# Mutations in a minibinder against a Bradyrhizobium protein

The target was a 3-keto-disaccharide hydrolase domain-containing protein from Bradyrhizobium.

Target sequence: MSNDAISFESTQTGAAPQGWTSTLTGTGAPKWTVENDATAPSKSKVLRQSGRATYPLLLKNDTNIKDGFVEIKFKAVAGSQDRAAGIVWRAKDANNYYVARANALEDNVVLYKTVNGARRPLDIVGRKGGYGIDAKVPSDTWHSLRVDFNGSRFRVSFNGKQLFEVEDSTFADAGKVGLWTKADSVTLFDDITYGEAER

Starting binder sequence: SEEAKRAFREVRRYVEELDDAQMKGQTPEVLEEVARKLEAALREAEKYVSPSQRESHRRLREALERFRRARDALEQFRALMEMKRILRQ

Predicted structure:
């Protein structure tokens, strides 16, 4: 089993997380800090994104995964334009990656590809068009989001329940995994895990 | 109904696409193309609007028209925020 657990316990509160690279798609200024939160599922420090950017990104250094998974817990704390938490995989750079995200203002979960900085929602297997799947995402509540990616097929699970699959071949090669938010979202992350598919 | 849910998902999709395009400073031509898609999605969704939703749907269409007539990015942003606020209800 190829699972890597992340801990921020050794990082000073207010400091940027070690072992990650902050970047963005579009414009703005992301702000990723390690913080204390009494509600943390891990009972340890959490990661907070509180900056404003088209899409803040935080990419895990030294990751290069073709087939595997990413799972997070997140809490949507604030944001009036958007309130989102996302998982990134097969990232080539800040402008080319897959992302799946939950949104507390829209009450949905959607999977996109970002190609040369342009984000496009992808069709769910068995359904043409539309925009992800409706799912309640209460603010100030911890949720889990998971993506399993194998070949051209991606499975999205929310709070332990499979919601949908997507098939897409745009990014076939291994790439980085990471975290994502949008606009003025203030989002906490905890229990971040990822791994390669067993072979 | 599933048809109604699908129609309202399309509205949300194009509101988000318009928000993304505006945030990125896309050209007026790009913004208008997305606005037309949103308008078409709103016309389709109208078939499923309940009596209790009529005023919200009307306000959503009006916010789109304010966006299309906006003279600057701040007016565009305000119209988008109104659309998103209406969709949260």
């Amino acid at each position: 089993m190829s699972n890597d657990a992340i801990s921020f316990e050794s990082t000073q509160t207010g400091a940027a997380p070690q072992g990650w690279t902050s970047t963005l798609t579009g414009t703005g200024a992301p702000k990723w800090t390690v913080e204390n939160d009494a509600t943390a599922p891990s009972k340890s420090k959490v990661l907070r994104q509180s900056g404003r950017a088209t899409y803040p990104l935080l990419l895990k250094n030294d990751t290069n995964i073709k087939d595997g998974f990413v799972e997070i817990k997140f809490k949507a704390v604030a944001g009036s334009q958007d309130r989102a938490a996302g998982i990134v995989w097969r990232a080539k750079d800040a402008n080319n990656y897959y992302v799946a995200r939950a949104n507390a203002l829209e009450d949905n979960v959607v999977l996109y590809k970002t190609v040369n900085g342009a984000r496009r929602p992808l069709d769910i297997v068995g359904r043409k068009g539309g925009y992800g799947i409706d799912a309640k995402v209460p603010s100030d509540t911890w949720h889990s989001l998971r993506v399993d990616f194998n070949g051209s097929r991606f499975r999205v699970s929310f709070n332990g329940k499979q919601l949908f699959e997507v098939e897409d071949s745009t990014f076939a090669d291994a790439g980085k995994v990471g975290l994502w938010t949008k606009a003025d979202s203030v989002t906490l992350f905890d229990d971040i895990t990822y791994g390669e598919a067993e072979r | 109904s599933e048809e109604a849910k699908r129609a309202f998902r399309e509205v949300r999709r194009y509101v988000e696409e318009l928000d993304d395009a505006q945030m990125k400073g896309q050209t007026p031509e790009v913004l208008e193309e997305v606005a037309r898609k949103l308008e078409a999605a709103l016309r389709e969704a109208e078939k499923y609007v309940s009596p209790s939703q009529r005023e919200s749907h009307r306000r959503l269409r009006e916010a789109l028209e304010r966006f299309r007539r906006a003279r600057d990015a701040l007016e565009q942003f305000r119209a988008l925020m109104e659309m998103k606020r209406i969709l949260r209800q």

All structures and outcomes here were computed from models of the binding interface, not measured.

1. There was reason to expect that the binder mutations p.Arg13Tyr, p.Glu16Ala and p.Arg88Ser together made binding much weaker than at the start. The binder's Arg13 had rested against target Pro121 and Tyr131, Glu16 had formed salt bridges with target Arg119 and Lys182, and Arg88 had hydrogen-bonded to the backbone of target Ser80. With these charged side chains gone, the binder could not be placed reliably, and no single mutation could be blamed.

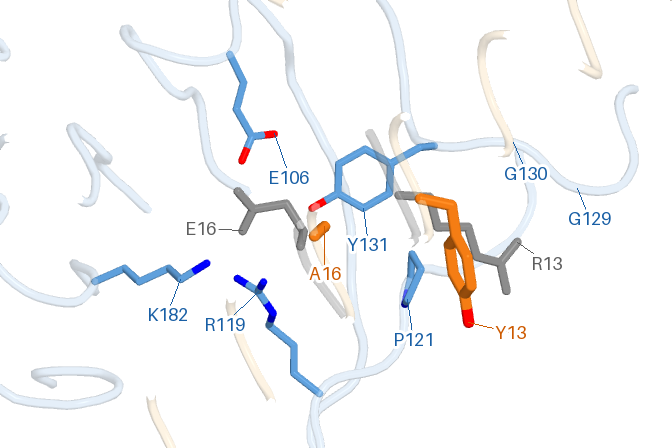
Here are p.Arg13Tyr and p.Glu16Ala, old side chains gray and new ones orange, with target residues including Arg119, Pro121, Tyr131 and Lys182 in blue. The close-ups each come from a single predicted structure, whose polar contacts are dashed; the discussion ignores those that don't recur across predictions.

2. The predicted effect of p.Ala73Pro and p.Lys84Arg, both in helix 4, was that binding got stronger, and both were carried forward. Binder position 73 made no lasting contact either way. Arg84 kept the lysine's links to target Gln81 and Asp82 and added a salt bridge to target Glu106. Elsewhere, binder Arg13 gained a bridge to target Asp123, while binder Glu16 lost its bridge to target Arg119. Arginine's broader charged group may have suited the acidic patch, but an indirect effect of the proline was also possible.

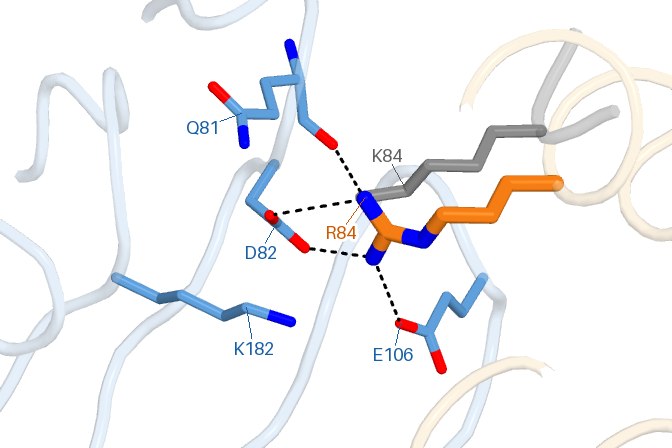
This is p.Lys84Arg beside target Gln81, Asp82, Glu106 and Lys182.

3. Between the best design so far and a variant with p.Arg13Met, p.Lys24Gln and p.Arg84Ile, the better predicted binder was the former, by a wide margin. Binder Met13 still lay against target Pro121 and Tyr131 but lost the polar links to target Asp123 and Gly130. Gln24 preserved a hydrogen bond to the backbone of target Gly117, whereas Ile84 let go of the target altogether. Losing the positive charges at binder positions 13 and 84 seemed the likeliest cause.

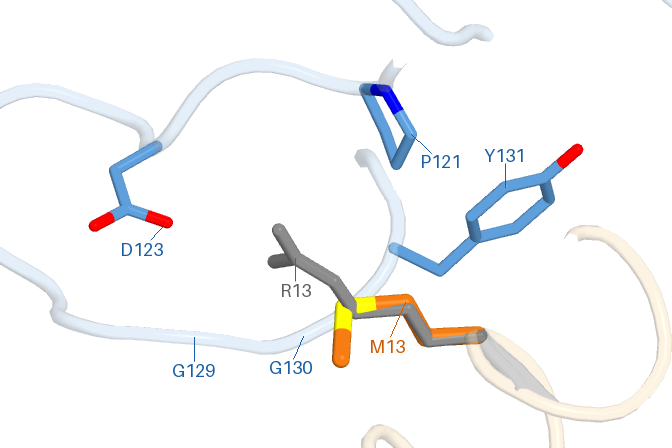
Here p.Arg13Met appears with target Pro121, Asp123, Gly130 and Tyr131.

4. With p.Arg6Gln alone, the design outperformed the best design so far in predicted binding, and took its place. Binder Arg6, early in helix 1, had found no stable partner. Glutamine settled against target Arg127 and hydrogen-bonded to the backbone of target Lys128, and binder Arg9 picked up a salt bridge with target Asp134. A neutral amide probably approached this basic loop more easily than a positive charge could. The gain came even though binder Arg84 lost its bridge to target Glu106.

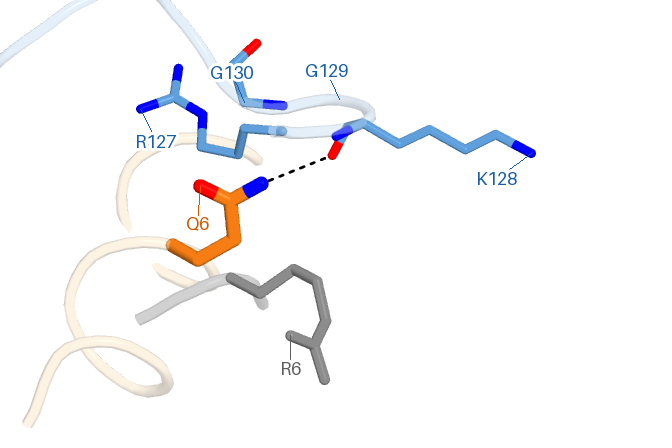
We see p.Arg6Gln next to target Arg127, Lys128, Gly129 and Gly130.

5. For p.Gln6Arg with p.Arg13Lys, the prediction was greatly weakened binding relative to the best design so far. Back at binder position 6, arginine only grazed target Lys128. Lys13 stayed against target Pro121 and Tyr131 but, despite its charge, lost the bonds to target Asp123 and Gly130. Undoing the previous gain presumably explained part of the drop, and its size suggested that lysine was also a poor stand-in for binder Arg13.

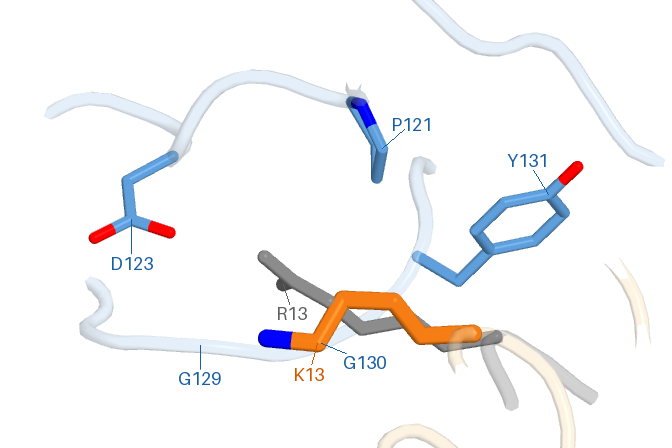
This view shows p.Arg13Lys with target Pro121, Asp123, Gly130 and Tyr131.

6. In the modelled complex, p.Lys24Phe was roughly affinity-neutral, and it was not kept. Binder Lys24, late in helix 1, had hydrogen-bonded to the backbone of target Gly117. The aromatic ring instead lay against target Gly26, Thr54 and Tyr55. The new packing may have just offset the lost polar contact.

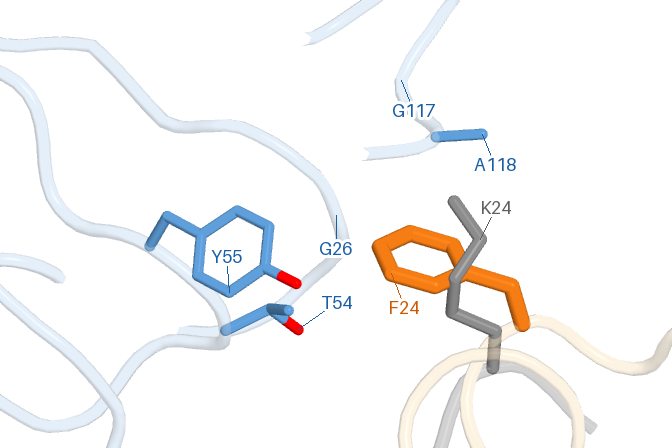
Here is p.Lys24Phe among target Gly26, Thr54, Tyr55 and Gly117.

7. There was reason to expect that p.Arg13Gln, p.Phe77Tyr and p.Arg84Glu made binding far weaker than in the best design so far. No trustworthy arrangement of the complex emerged, so only the old contacts offered clues. Binder Phe77 had merely brushed target Gln81, but binder Arg13 and Arg84 had paired with target Asp123 and Asp82, respectively. Removing one charge and reversing the other plausibly cost both pairings and introduced repulsion from target Asp82.

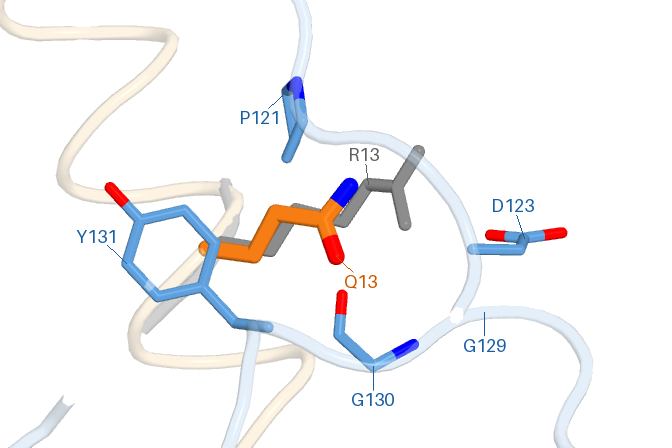
Laid onto the earlier design's pose, p.Arg13Gln appears with target Pro121, Asp123 and Tyr131.

8. The expected effect of p.Asp19Gly and p.Asp20Glu was much weaker binding than in the best design so far. Binder Asp19 had made only glancing contact with target Lys182, and glycine made none that lasted. Glu20 retained the hydrogen bond to target Tyr55 and the salt bridge to target Arg119, and even added a bond to that arginine's backbone. The contacts therefore did not explain the loss, although flexible glycine may have destabilized helix 1.

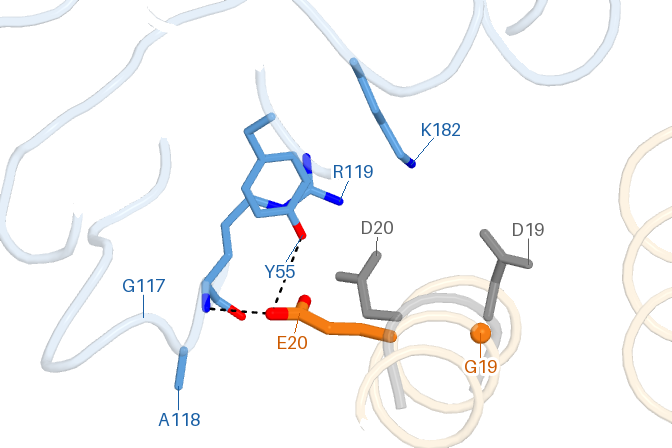
These are p.Asp20Glu and p.Asp19Gly, with target Tyr55, Arg119 and Lys182.

9. Between the best design so far and a variant with p.Glu3Asp, p.Lys24Leu and p.Arg84Lys, the better predicted binder was the variant, so all three were carried forward. Binder position 3 stayed out of steady contact. Leu24 traded the bond to target Gly117 for packing against target Thr54. The restored Lys84 kept its bonds to target Gln81 and Asp82 and now also leaned on that glutamine, to which binder Asp19 regained a hydrogen bond. A closer fit here may have outweighed binder Arg13 losing its bonds to target Asp123 and Gly130, though no mutation could be credited alone.

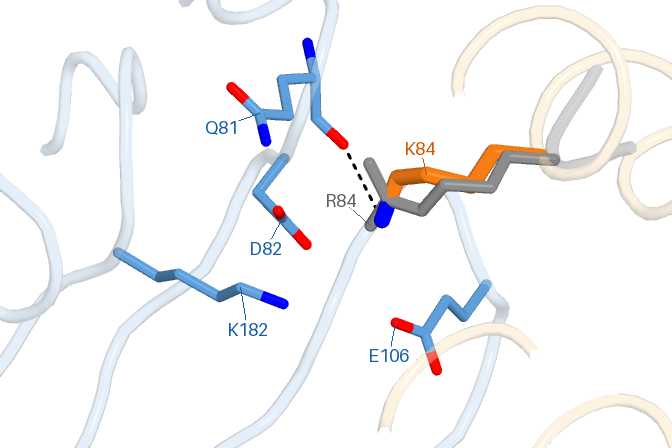
We see p.Arg84Lys with target Gln81, Asp82, Glu106 and Lys182.

10. With p.Gln6Thr and p.Asp20Val, the design fell far short of the best design so far in predicted binding. Its position on the target became uncertain. Binder Gln6 had engaged target Arg127 and Lys128, while binder Asp20 had hydrogen-bonded to target Tyr55 and bridged target Arg119 and Lys182. Valine could supply none of aspartate's polar bonds, a plausible cause. Both new side chains also branch near the backbone, which helices tend to disfavor.

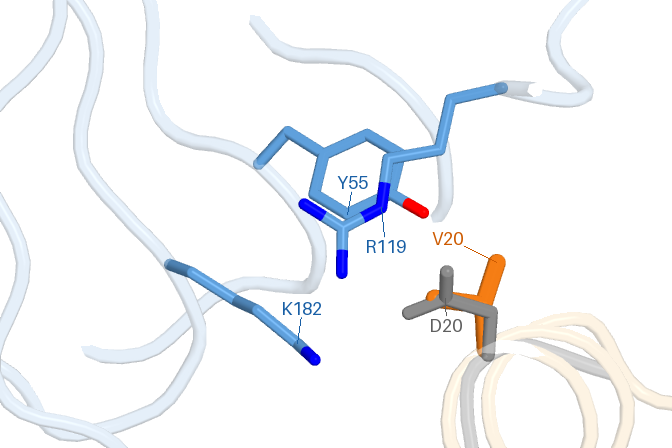
Here p.Asp20Val is overlaid on the earlier design's pose, beside target Tyr55, Arg119 and Lys182.

11. For p.Glu10Leu with p.Met23Asn, predicted binding was weakened relative to the best design so far. Leucine lost the hydrogen bond from binder Glu10 to the backbone of target Gly130. Binder Met23 had nestled against target Thr54 and Ala183, whereas the shorter, polar asparagine scarcely reached the threonine. Either loss could have mattered.

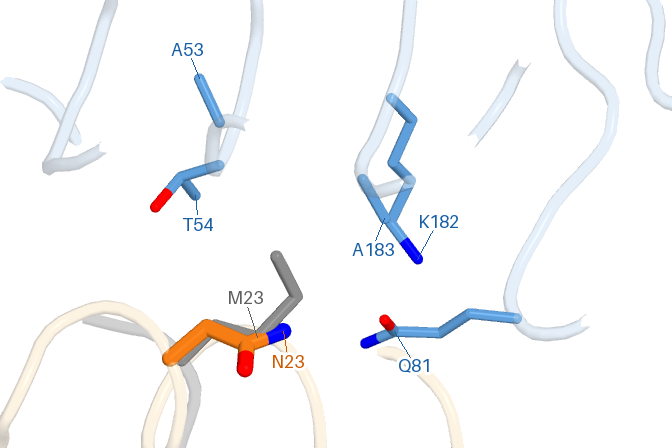
This is p.Met23Asn near target Ala53, Thr54 and Ala183.

12. In the modelled complex, p.Gln22His with p.Gln26Lys left affinity about the same, and the best design so far stood. Binder position 22 lay in helix 1 and position 26 in a loop, and neither engaged the target consistently before or after. That probably explained why even an added charge made little difference.

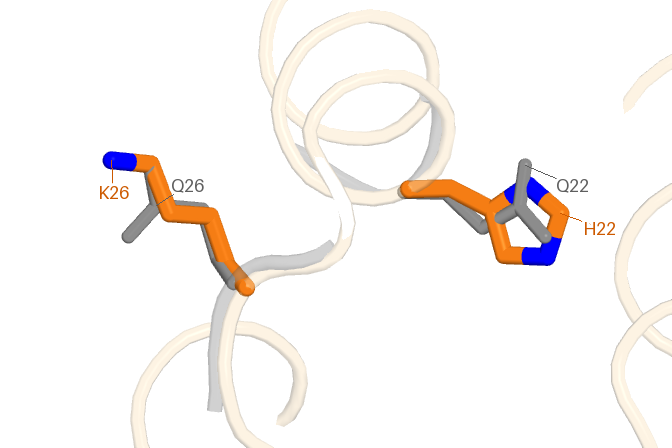
These are p.Gln22His and p.Gln26Lys, with no target residue near enough to be drawn.

13. There was reason to expect that p.Gln6Glu and p.Leu24Met made binding weaker than in the best design so far. An acid might have seemed a natural partner for the basic loop, yet binder Glu6 gave up target Arg127 and Lys128 and bonded to the backbone of target Gly130 instead. Met24 kept contact with target Thr54 and also reached target Gly26. The altered hold on the loop may have been responsible, but the methionine could not be ruled out.

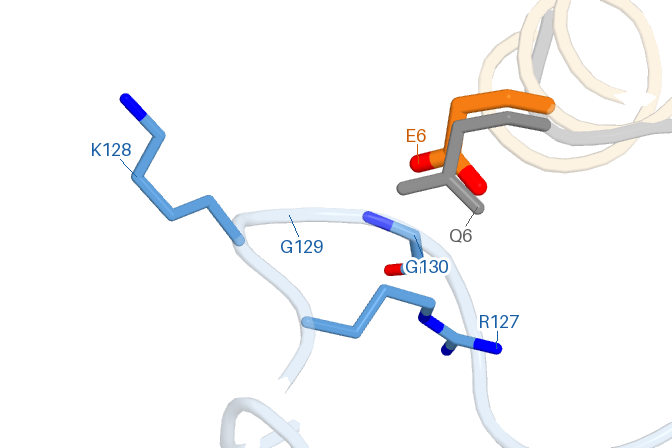
Here is p.Gln6Glu alongside target Arg127, Lys128 and Gly130.

14. The computed effect of p.Lys5Ala, p.Arg12Leu and p.Glu16Arg was far weaker binding than in the best design so far. Binder Ala5 lost only a marginal contact with target Asp134. Arg16 turned a like-charge pairing with target Asp82 and Glu106 into salt bridges, but sacrificed the bridge to target Lys182. Leu12 lost most of the arginine's packing against target Glu106 and Tyr131. Apparently the new charge pairs could not make up for the combined losses.

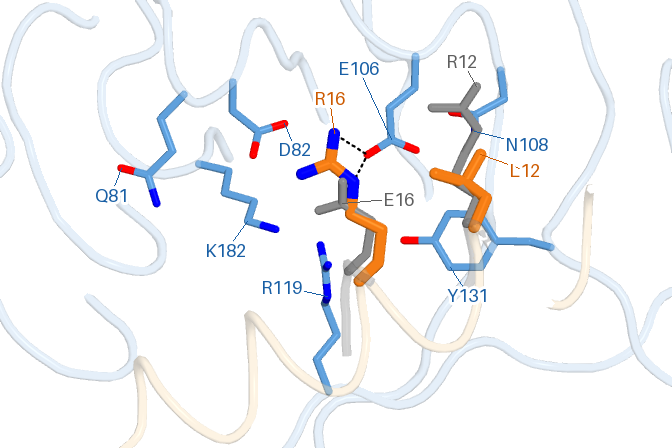
We see p.Glu16Arg and p.Arg12Leu with target Asp82, Glu106, Tyr131 and Lys182.

15. Between the best design so far and the p.Met23Phe variant, the former was predicted to bind much better. The ring kept the methionine's contacts with target Thr54 and Ala183 and added target Ala53. Nearby, however, target Gln81 lost its hydrogen bond with binder Asp19 and its packing with binder Lys84. Binder Arg13 regained bonds to target Asp123 and Gly130, hinting that the rigid ring had shifted the binder where flexible methionine had fitted.

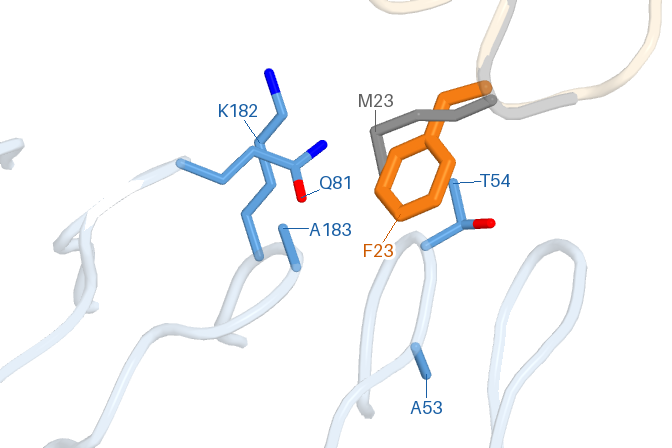
This view shows p.Met23Phe with target Ala53, Thr54, Gln81 and Ala183.

16. With p.Gln6Asn and p.Asp20Tyr, the design greatly underperformed the best design so far in predicted binding. Binder Asn6 preserved the glutamine's contacts and added a hydrogen bond to target Arg127. Tyr20 spread over target Thr54, Tyr55 and Ala118 but lost the salt bridges to target Arg119 and Lys182, and binder Leu24 came off target Thr54. Replacing a small acid with a bulky ring thus seemed the more probable cause.

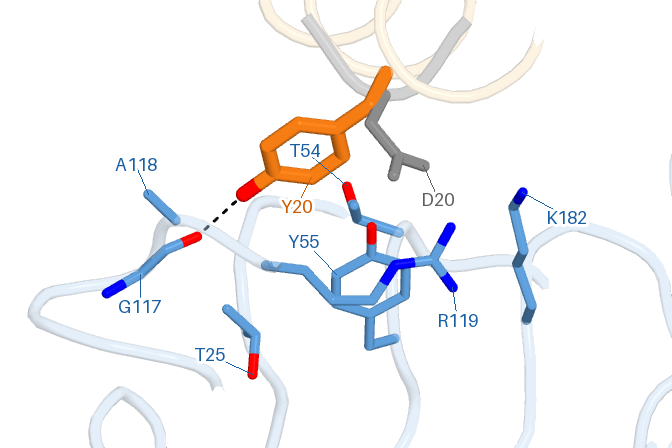
Here p.Asp20Tyr appears among target Thr54, Tyr55, Ala118, Arg119 and Lys182.

17. For p.Leu24Phe, the prediction was weakened binding relative to the best design so far. Binder Leu24 had rested on target Thr54, while phenylalanine also covered target Thr25, Gly26 and Tyr55, so the contacts alone did not explain the decline. Since phenylalanine had earlier only matched lysine here, the compact leucine appeared to fit this spot better.

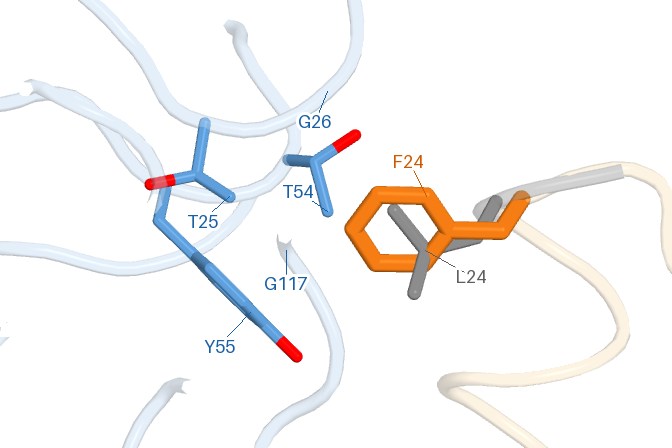
This is p.Leu24Phe with target Thr25, Gly26, Thr54 and Tyr55.

The best design overall was design 9, which had a confidently modelled interface and was predicted to bind far better than the start. It carried p.Glu3Asp, p.Arg6Gln, p.Lys24Leu and p.Ala73Pro, with binder position 84 back at its original lysine.

Final binder sequence: SEDAKQAFREVRRYVEELDDAQMLGQTPEVLEEVARKLEAALREAEKYVSPSQRESHRRLREALERFRRARDPLEQFRALMEMKRILRQ

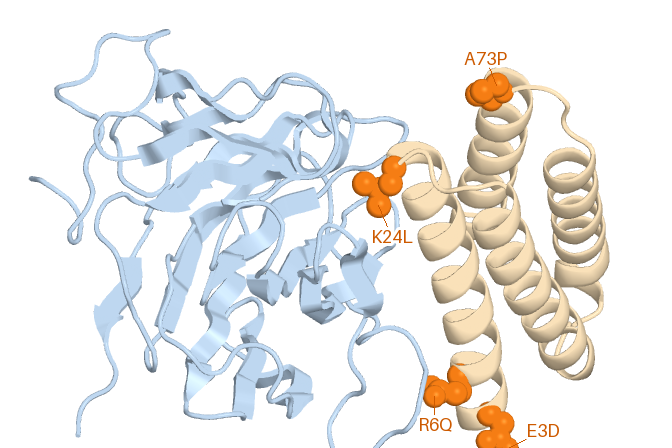
The whole final complex shows the target in pale blue and the binder in pale orange, with side chains that differ from the start as orange spheres.

So what did this target want from a binder? The predictions favored a largely polar face on helix 1, supported by helix 4. The clearest gain came from neutral glutamine at binder position 6, beside target Arg127 and Lys128. Binder Arg9, Arg12, Arg13 and Glu16 gathered around target Tyr131, and binder Glu10 bonded to the neighboring target backbone. The binder's acids at 16, 19 and 20 met target Lys182, with Asp20 also holding target Tyr55 and Arg119.

Near target Thr54, the predictions favored nonaromatic hydrophobic side chains, namely binder Met23 and Leu24. On helix 4, they favored a positive charge at 84 facing target Asp82, with binder Met81 and Arg88 contacting the same target loop.

The predictions argued most directly against phenylalanine in place of binder Met23 or Leu24, where touching more of the target did not help. Every design that replaced binder Arg13, Glu16 or Asp20, or removed the positive charge at 84, also fared much worse. Those mutations always came with others, so their individual costs remained uncertain, but the safer course was to avoid them.